Mutations at the interface of a nanobody designed against a DUF2845 protein

The nanobody (VHH) covers a surface of the target, a DUF2845 domain-containing protein from Xanthomonadaceae, that runs from a short helix through a loop to the edge of a β-sheet. CDR2 lies against the helix, CDR1 and framework residues meet the loop, and CDR3 pairs with the edge strand. All structures and binding effects described here are computed, not measured.

Target sequence: MKNMLLGLGLALAIGSALAGETFRFDRGVVSVGDSVGALVQKAGRQPDRIVTLENSRGAAVGERWEYHLRDKQVNFTTKGGRITEIEEIR

Starting nanobody: EVQLVESGGGLVQPGGSLTLSCAASGFTFSSSLMAWYRQAPGKKRELVAGIYGDDDTYYMDSVKGRFTISRDNAKNSVYLQMNSLRAEDTAVYYCATGASVGEGGLRVKRILWGQGTLVTVSS

Predicted starting complex, target first:
Amino acid sequence: MKNMLLGLGLALAIGSALAGETFRFDRGVVSVGDSVGALVQKAGRQPDRIVTLENSRGAAVGERWEYHLRDKQVNFTTKGGRITEIEEIR
Amino acid sequence: EVQLVESGGGLVQPGGSLTLSCAASGFTFSSSLMAWYRQAPGKKRELVAGIYGDDDTYYMDSVKGRFTISRDNAKNSVYLQMNSLRAEDTAVYYCATGASVGEGGLRVKRILWGQGTLVTVSS
Repeated sequence: MKNMLLGLGLALAIGSALAGETFRFDRGVVSVGDSVGALVQKAGRQPDRIVTLENSRGAAVGERWEYHLRDKQVNFTTKGGRITEIEEIR
Repeated sequence: EVQLVESGGGLVQPGGSLTLSCAASGFTFSSSLMAWYRQAPGKKRELVAGIYGDDDTYYMDSVKGRFTISRDNAKNSVYLQMNSLRAEDTAVYYCATGASVGEGGLRVKRILWGQGTLVTVSS
């Protein structure tokens, strides 16, 4: 296991911390800022579920792309076809 | 109702070419993720190529440089141009998209498949 405490220290460089958020699939690493095409290529499949994210007026402001893996779920928030956030749920 | 109808499969010799077509209906095509998958006998269905929007394309490494995905939004169609075909490309090819379903008041899409078109690459 890498010492992720150094990665957490990047919180002082907030923009760098966002660039450092990643998730590894068997086919490669996906990072915040990647296109949804790159996400599907690395995952090797479309997501199991895509949930439209709406503001308080019901307008679509993004999507949550959900991958239901064997032992966890990973969610990618996407806006304009780009990943803005990665969340793992155990 | 969302429908995907694949066509263009057939028997072709190694080194040959085929163009697959997928006619789509029942959803807003121009903003959709469209993809081709394939399933060879005894194997899992696997991603071949996909297109998001007009130009965000992706390919499996094994087909990159040989296959080209494209879409025609005026015809609600996606295509797969397959060149330099090999025996290992033999499979049923499926068109796929995310289809809207209603789940607990949320706008949700789940994968929807066409019925498939058979491509056989054989001498």

Residues are numbered sequentially along each chain, not by an antibody scheme. All mutations are in the binder, and each variant is built on and compared with the baseline, the best design up to that point.

(1) V101T/G102R is expected to be a stronger binder than the starting design. Neither CDR3 position touches the target consistently before or after mutation, so contacts do not explain the gain. Threonine is more polar than valine and arginine restricts the backbone more than glycine, which may alter how the loop behaves. Both mutations enter the baseline.

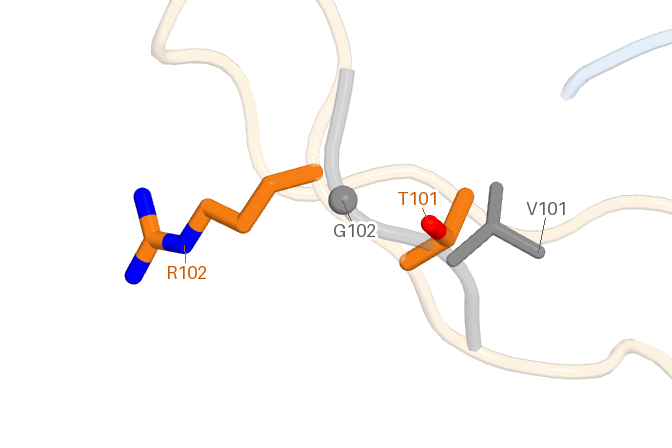
V101T/G102R, with old side chains in gray and new ones in orange; target residues, blue in close-ups, are too distant to be drawn here. Here and below, any dashes link polar atoms that lie close in one sampled model; the text goes by what most predictions agree on, which may be fewer bonds.

(2) M34Y/G98P is more likely to bind, by the model. In CDR3, P98 rests against target I50, where glycine had no stable contact. In CDR1, Y34 only grazes target Q46, which methionine did not engage, while binder V108 loses contact with target V51. Proline plausibly adds hydrophobic packing and stiffens the base of CDR3, but its share cannot be separated from that of Y34. Both are carried forward.

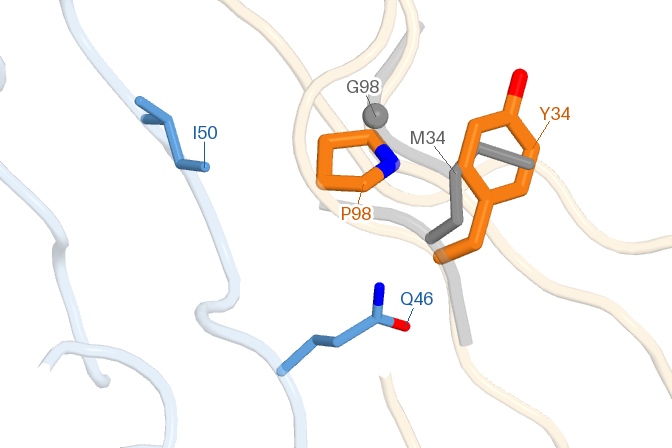
M34Y/G98P with target Q46 and I50.

(3) K109G is expected to be a weaker binder and is not kept. The main-chain hydrogen bond between this CDR3 position and target I50 survives, but binder Y58 no longer packs against target Q41, nor binder R107 against target E54. The lysine side chain may therefore support the interface indirectly.

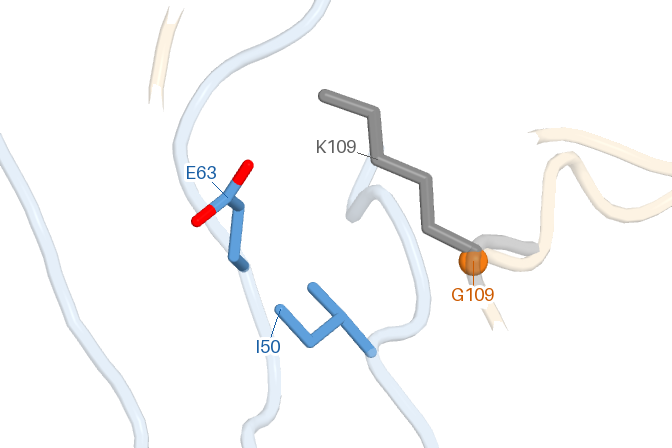
K109G with target I50 and E63.

(4) By the model, D56T/Y58R is far less likely to bind. In the baseline CDR2, D56 hydrogen-bonds to the backbone of target G37, and Y58 covers target G37, V40 and Q41. The variant cannot be placed reliably, so its contacts are unknown. A carboxylate suits the start of a helix, and a flat ring suits the shallow surface over a glycine, so either loss could matter. The baseline stands.

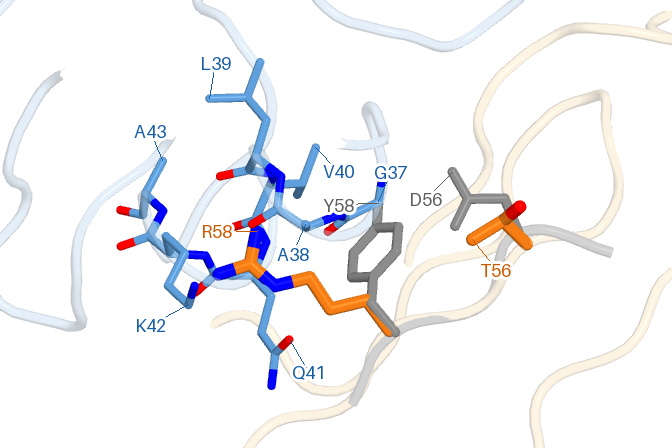
D56T/Y58R laid onto the baseline pose, with target residues including G37, V40 and Q41.

(5) E103Y/R107H is expected to be a much weaker binder and is discarded. Two CDR3 salt bridges are removed, from binder E103 to target R49 and from binder R107 to target E54. R107 also packs against target T52 and pairs with its backbone. No dependable binding mode emerges for the variant, probably because charge complementarity is lost at one or both sites.

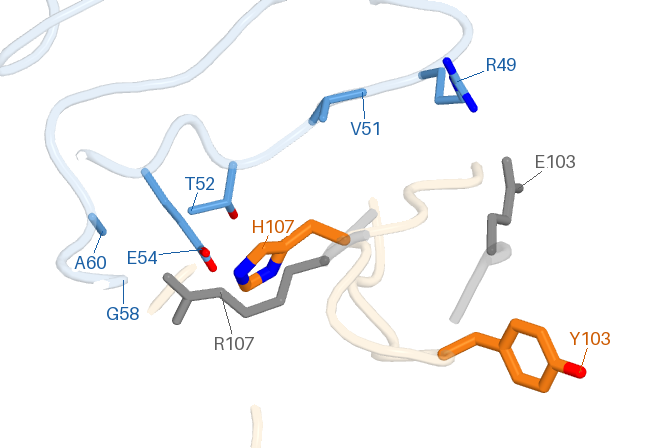
E103Y/R107H superimposed on the baseline pose, near target R49, T52 and E54.

(6) Y58F is expected to be a stronger binder. Phenylalanine covers the same target helix residues as tyrosine, G37, V40 and Q41, and the backbone of binder A96 gains a hydrogen bond to target Q46. Only a hydroxyl is removed, which suggests that the ring does the useful work and that a polar tip is a liability here. F58 joins the baseline.

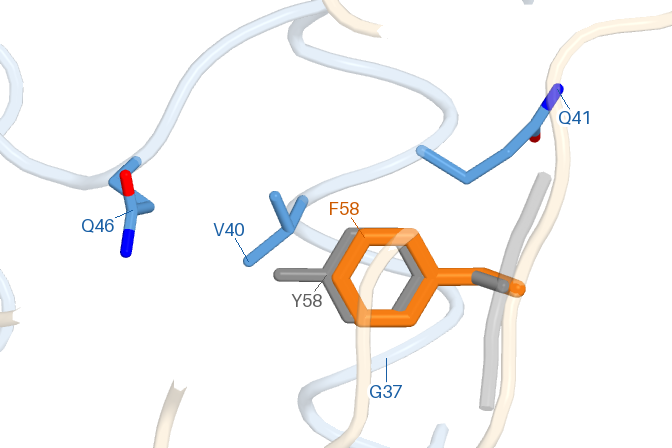
Y58F with target G37, V40, Q41 and Q46.

(7) With A35Y/V108Q, the model makes binding far less likely. Binder A35, in CDR1, normally sits against target Q46, and binder V108, in CDR3, against target R49. The variant has no well-defined position on the target. Tyrosine may be too large for the alanine site, or glutamine may fit the aliphatic stem of R49 less well than valine. Neither is retained.

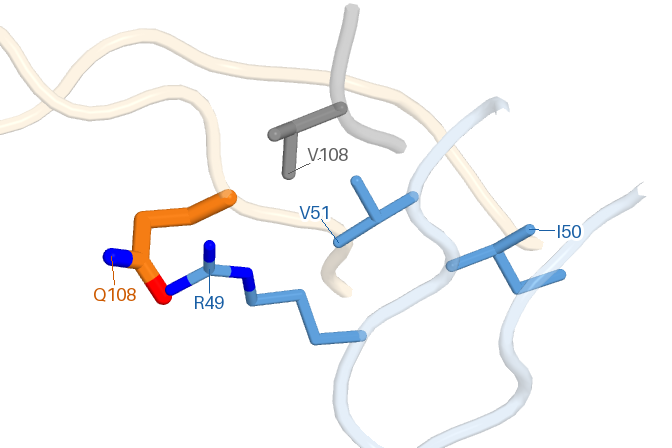
V108Q laid onto the baseline pose, with target R49, I50 and V51.

(8) F58Y/R110K is expected to be a weaker binder, leaving the baseline unchanged. The ring at 58 keeps its helix contacts. In CDR3, R110 packs against target R49 despite their like charges, whereas K110 only brushes target D48 and R49; binder L106 gains contact with target V51. Undoing variant 6 could account for the decline, so the effect of R110K itself is uncertain.

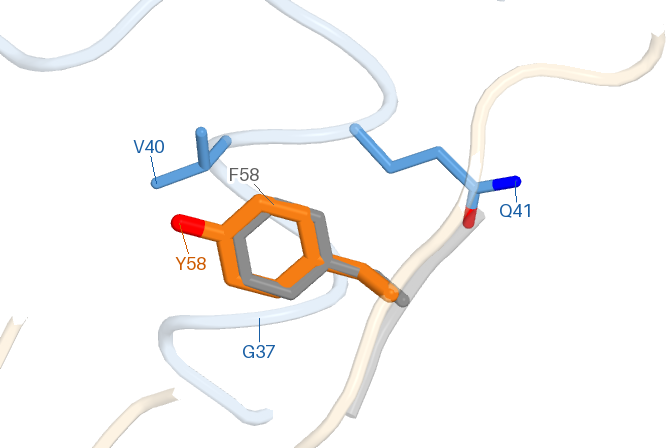
F58Y with target G37, V40 and Q41.

(9) Y34S/K109I is much less likely to bind, by the model, and is dropped. In the baseline, Y34 scarcely reaches target Q46 and K109 bonds to target I50 through its main chain. The variant yields no trustworthy complex. Position 34 usually faces the nanobody core, where serine could leave a cavity, and variant 3 suggests that losing the lysine also carries a cost.

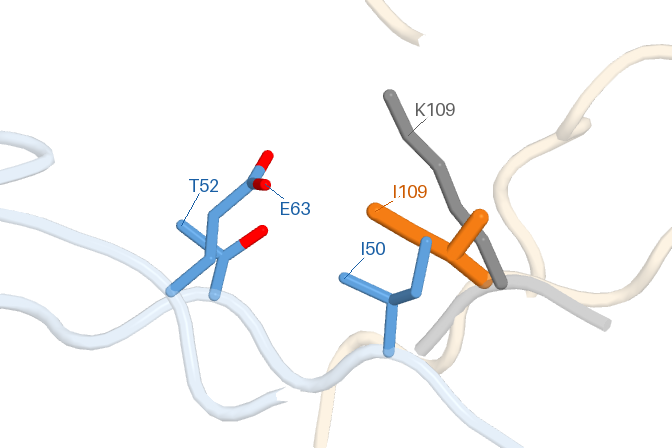
K109I with target I50, T52 and E63.

(10) A much weaker binder is expected from L33Y/D56S. Binder L33, in CDR1, fits against target Q46 and W65, while binder D56 hydrogen-bonds to target S35 and the G37 backbone. The placement of the variant is uncertain. Tyrosine may crowd the leucine site, and the shorter, neutral serine may not sustain the aspartate's bonds. The pair is not adopted.

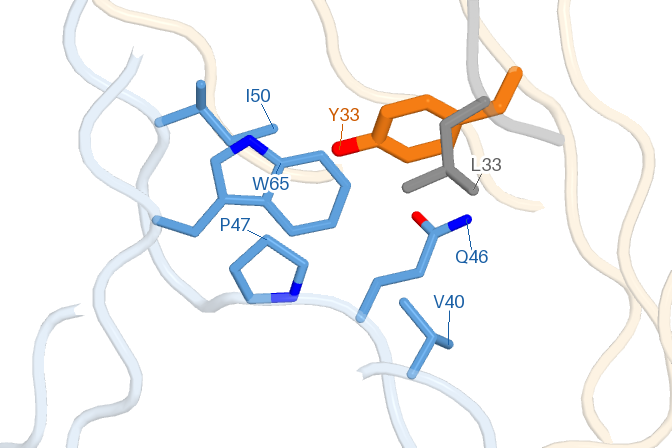
L33Y with target residues including V40, Q46 and W65.

(11) The model finds K109G/R110E far less likely to bind, and the baseline is kept. G109 loses the backbone pairing with target I50 and only skims the strand, while E110 gives up packing against target R49 and just reaches target D48. The nanobody shifts: its L33, A35 and Y37 lose contacts with target Q46, and its Y52 meets target E63. Glutamate might seem a natural partner for target R49, but no salt bridge forms. Repulsion from D48 and the loss of the lysine may both contribute.

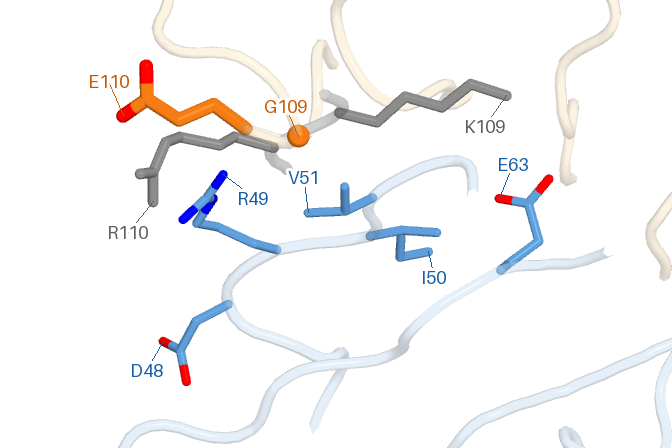
K109G/R110E with target D48, R49, I50, V51 and E63.

(12) K109Y is expected to be a far weaker binder and is set aside. The baseline pairs this position with the backbone of target I50, whereas the variant cannot be positioned with confidence. Tyrosine could make the same main-chain bond, so the result points to a role for the lysine side chain, perhaps attraction to nearby target E63.

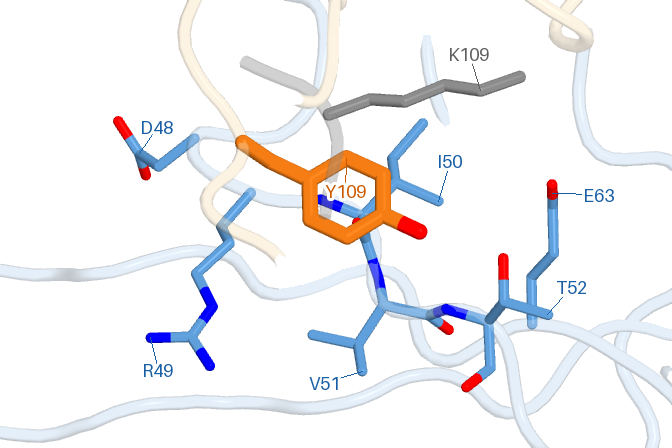
K109Y overlaid on the baseline pose, with target D48 to T52 and E63.

(13) E103R makes binding much less likely, by the model. The mutation replaces the salt-bridge partner of target R49 with a like charge, and no convincing complex results. Because binder R110 already lies beside R49, the glutamate may be needed to offset a cluster of positive charge, a reading that also fits variant 5. E103 stays.

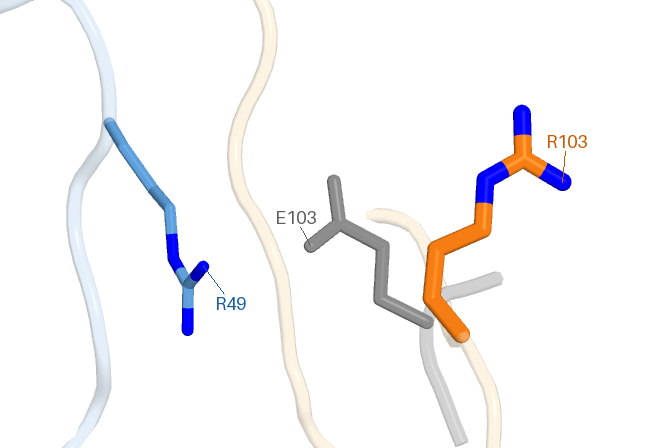
E103R laid onto the baseline pose, with target R49.

(14) L33F is expected to be a much weaker binder and is not carried forward. Phenylalanine keeps leucine's contacts with target Q46 and W65 and adds target V40, and binder K109 gains a salt bridge to target E63. However, binder A35 parts from target Q46, binder Y52 from target W65, and binder D56 from the target G37 backbone. An aromatic ring here may wedge neighboring contacts apart, as tyrosine may have done in variant 10.

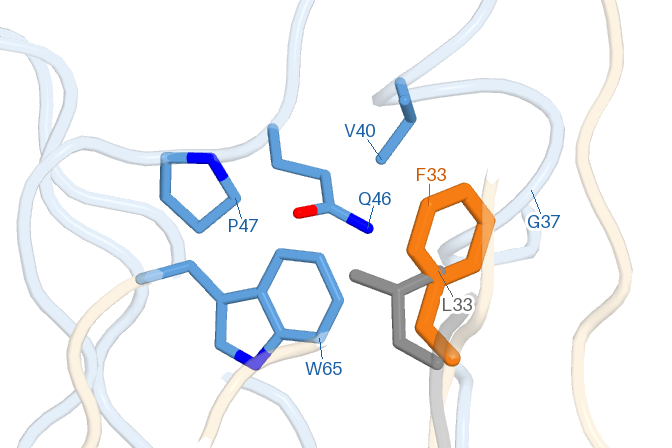
L33F with target G37, V40, Q46, P47 and W65.

(15) By the model, R107I/I111W is far less likely to bind. I107 retains the backbone bond and packing with target T52 but loses arginine's hold on target E54. In CDR3, W111 extends isoleucine's contact with target Q46 to P47 and I50, and hydrogen-bonds to the P47 backbone. Binder L106 gains target V51, and binder K109 gains packing with target I50 and a salt bridge to target E63. Meanwhile, binder L33 and A96 lose target Q46, and binder E103 loses its bridge to target R49. The losses apparently outweigh the new contacts, and the baseline remains.

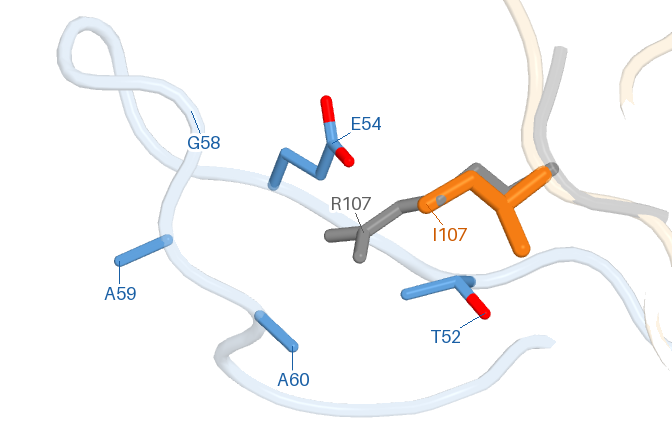
R107I with target T52, E54 and G58 to A60.

(16) K109N is expected to give a much weaker binder, so lysine is retained. Without a reliable structure for the complex, it is unclear whether the backbone bond to target I50 persists. Polarity alone does not seem to replace lysine, whose length or positive charge may be what counts.

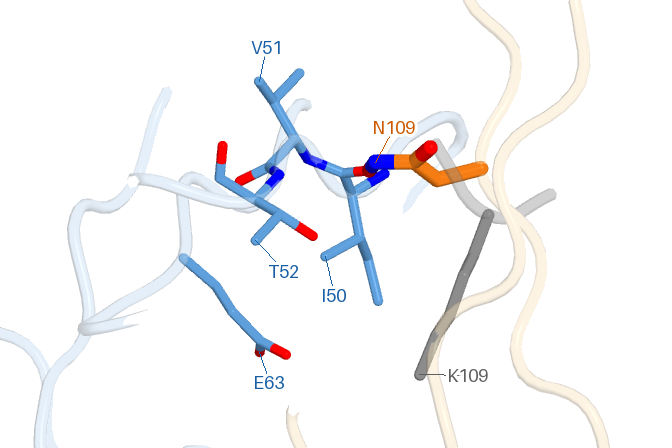
K109N with target I50, V51, T52 and E63.

(17) F58Y/K109Y is much less likely to bind, according to the model, and is rejected. Y58 keeps the helix contacts, and Y109 preserves the backbone bond to target I50 while adding packing against it, but binder R107 loses its salt bridge to target E54. The outcome agrees with variants 6 and 12, which separately disfavor each tyrosine.

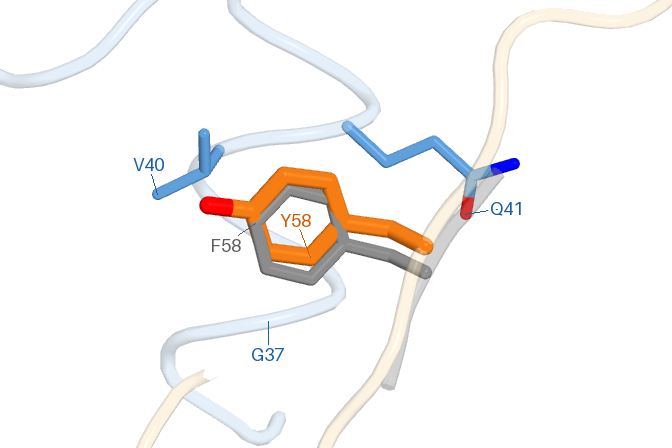
F58Y beside target G37, V40 and Q41.

(18) K109V is expected to be a far weaker binder and is not kept. The baseline's pairing with target I50 gives way to an unresolved binding mode. Valine favors β-strands, so strand propensity appears insufficient here. Every replacement tried at 109 removes the positive charge, a plausible common cause, although baseline K109 shows no steady salt bridge.

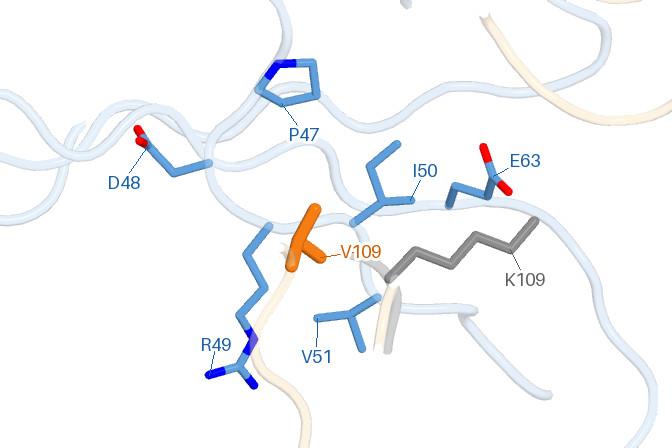
K109V superimposed on the baseline pose, with target P47 to V51 and E63.

The best design is variant 6, which carries M34Y/Y58F/G98P/V101T/G102R. It is expected to be a much stronger binder than the starting nanobody, and its interface is predicted with confidence.

Final nanobody: EVQLVESGGGLVQPGGSLTLSCAASGFTFSSSLYAWYRQAPGKKRELVAGIYGDDDTFYMDSVKGRFTISRDNAKNSVYLQMNSLRAEDTAVYYCATPASTREGGLRVKRILWGQGTLVTVSS

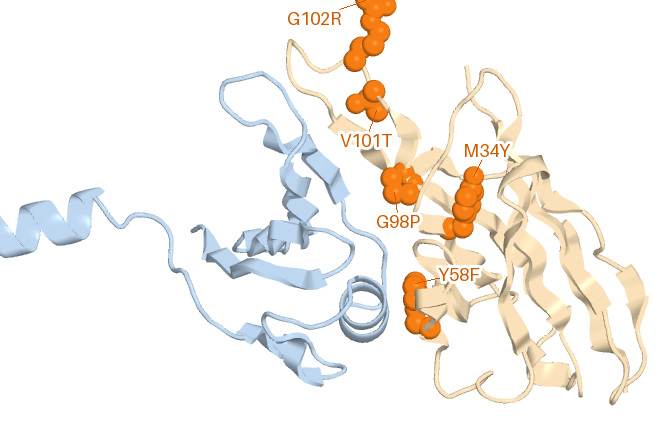
The final complex, with the target in pale blue, the binder in pale orange and side chains that differ from the start as orange spheres.

At the target helix, the predictions favor phenylalanine over tyrosine at binder position 58, with binder D56 bonding to target S35 and G37 and binder L47 and Y52 supplying further packing. Around target Q46, they favor a close fit from binder L33, A35 and I111, with hydrogen bonds from binder Y37 and the A96 backbone. Every variant with an aromatic residue at 33, 35 or 111 is predicted to bind much more weakly, although only L33F is tested alone.

Along the target strand, the predictions favor backbone pairing of binder 107 and 109 with target T52 and I50, an acid at binder 103 for target R49, arginine at 107 for target E54, and lysine at 109. Binder V108 and R110 are best left against target R49. Binder Y34/P98 and T101/R102 are supported only as pairs. The changes to avoid are removing or reversing the CDR3 charges along this strand and adding bulk near target Q46, even when that bulk creates new contacts.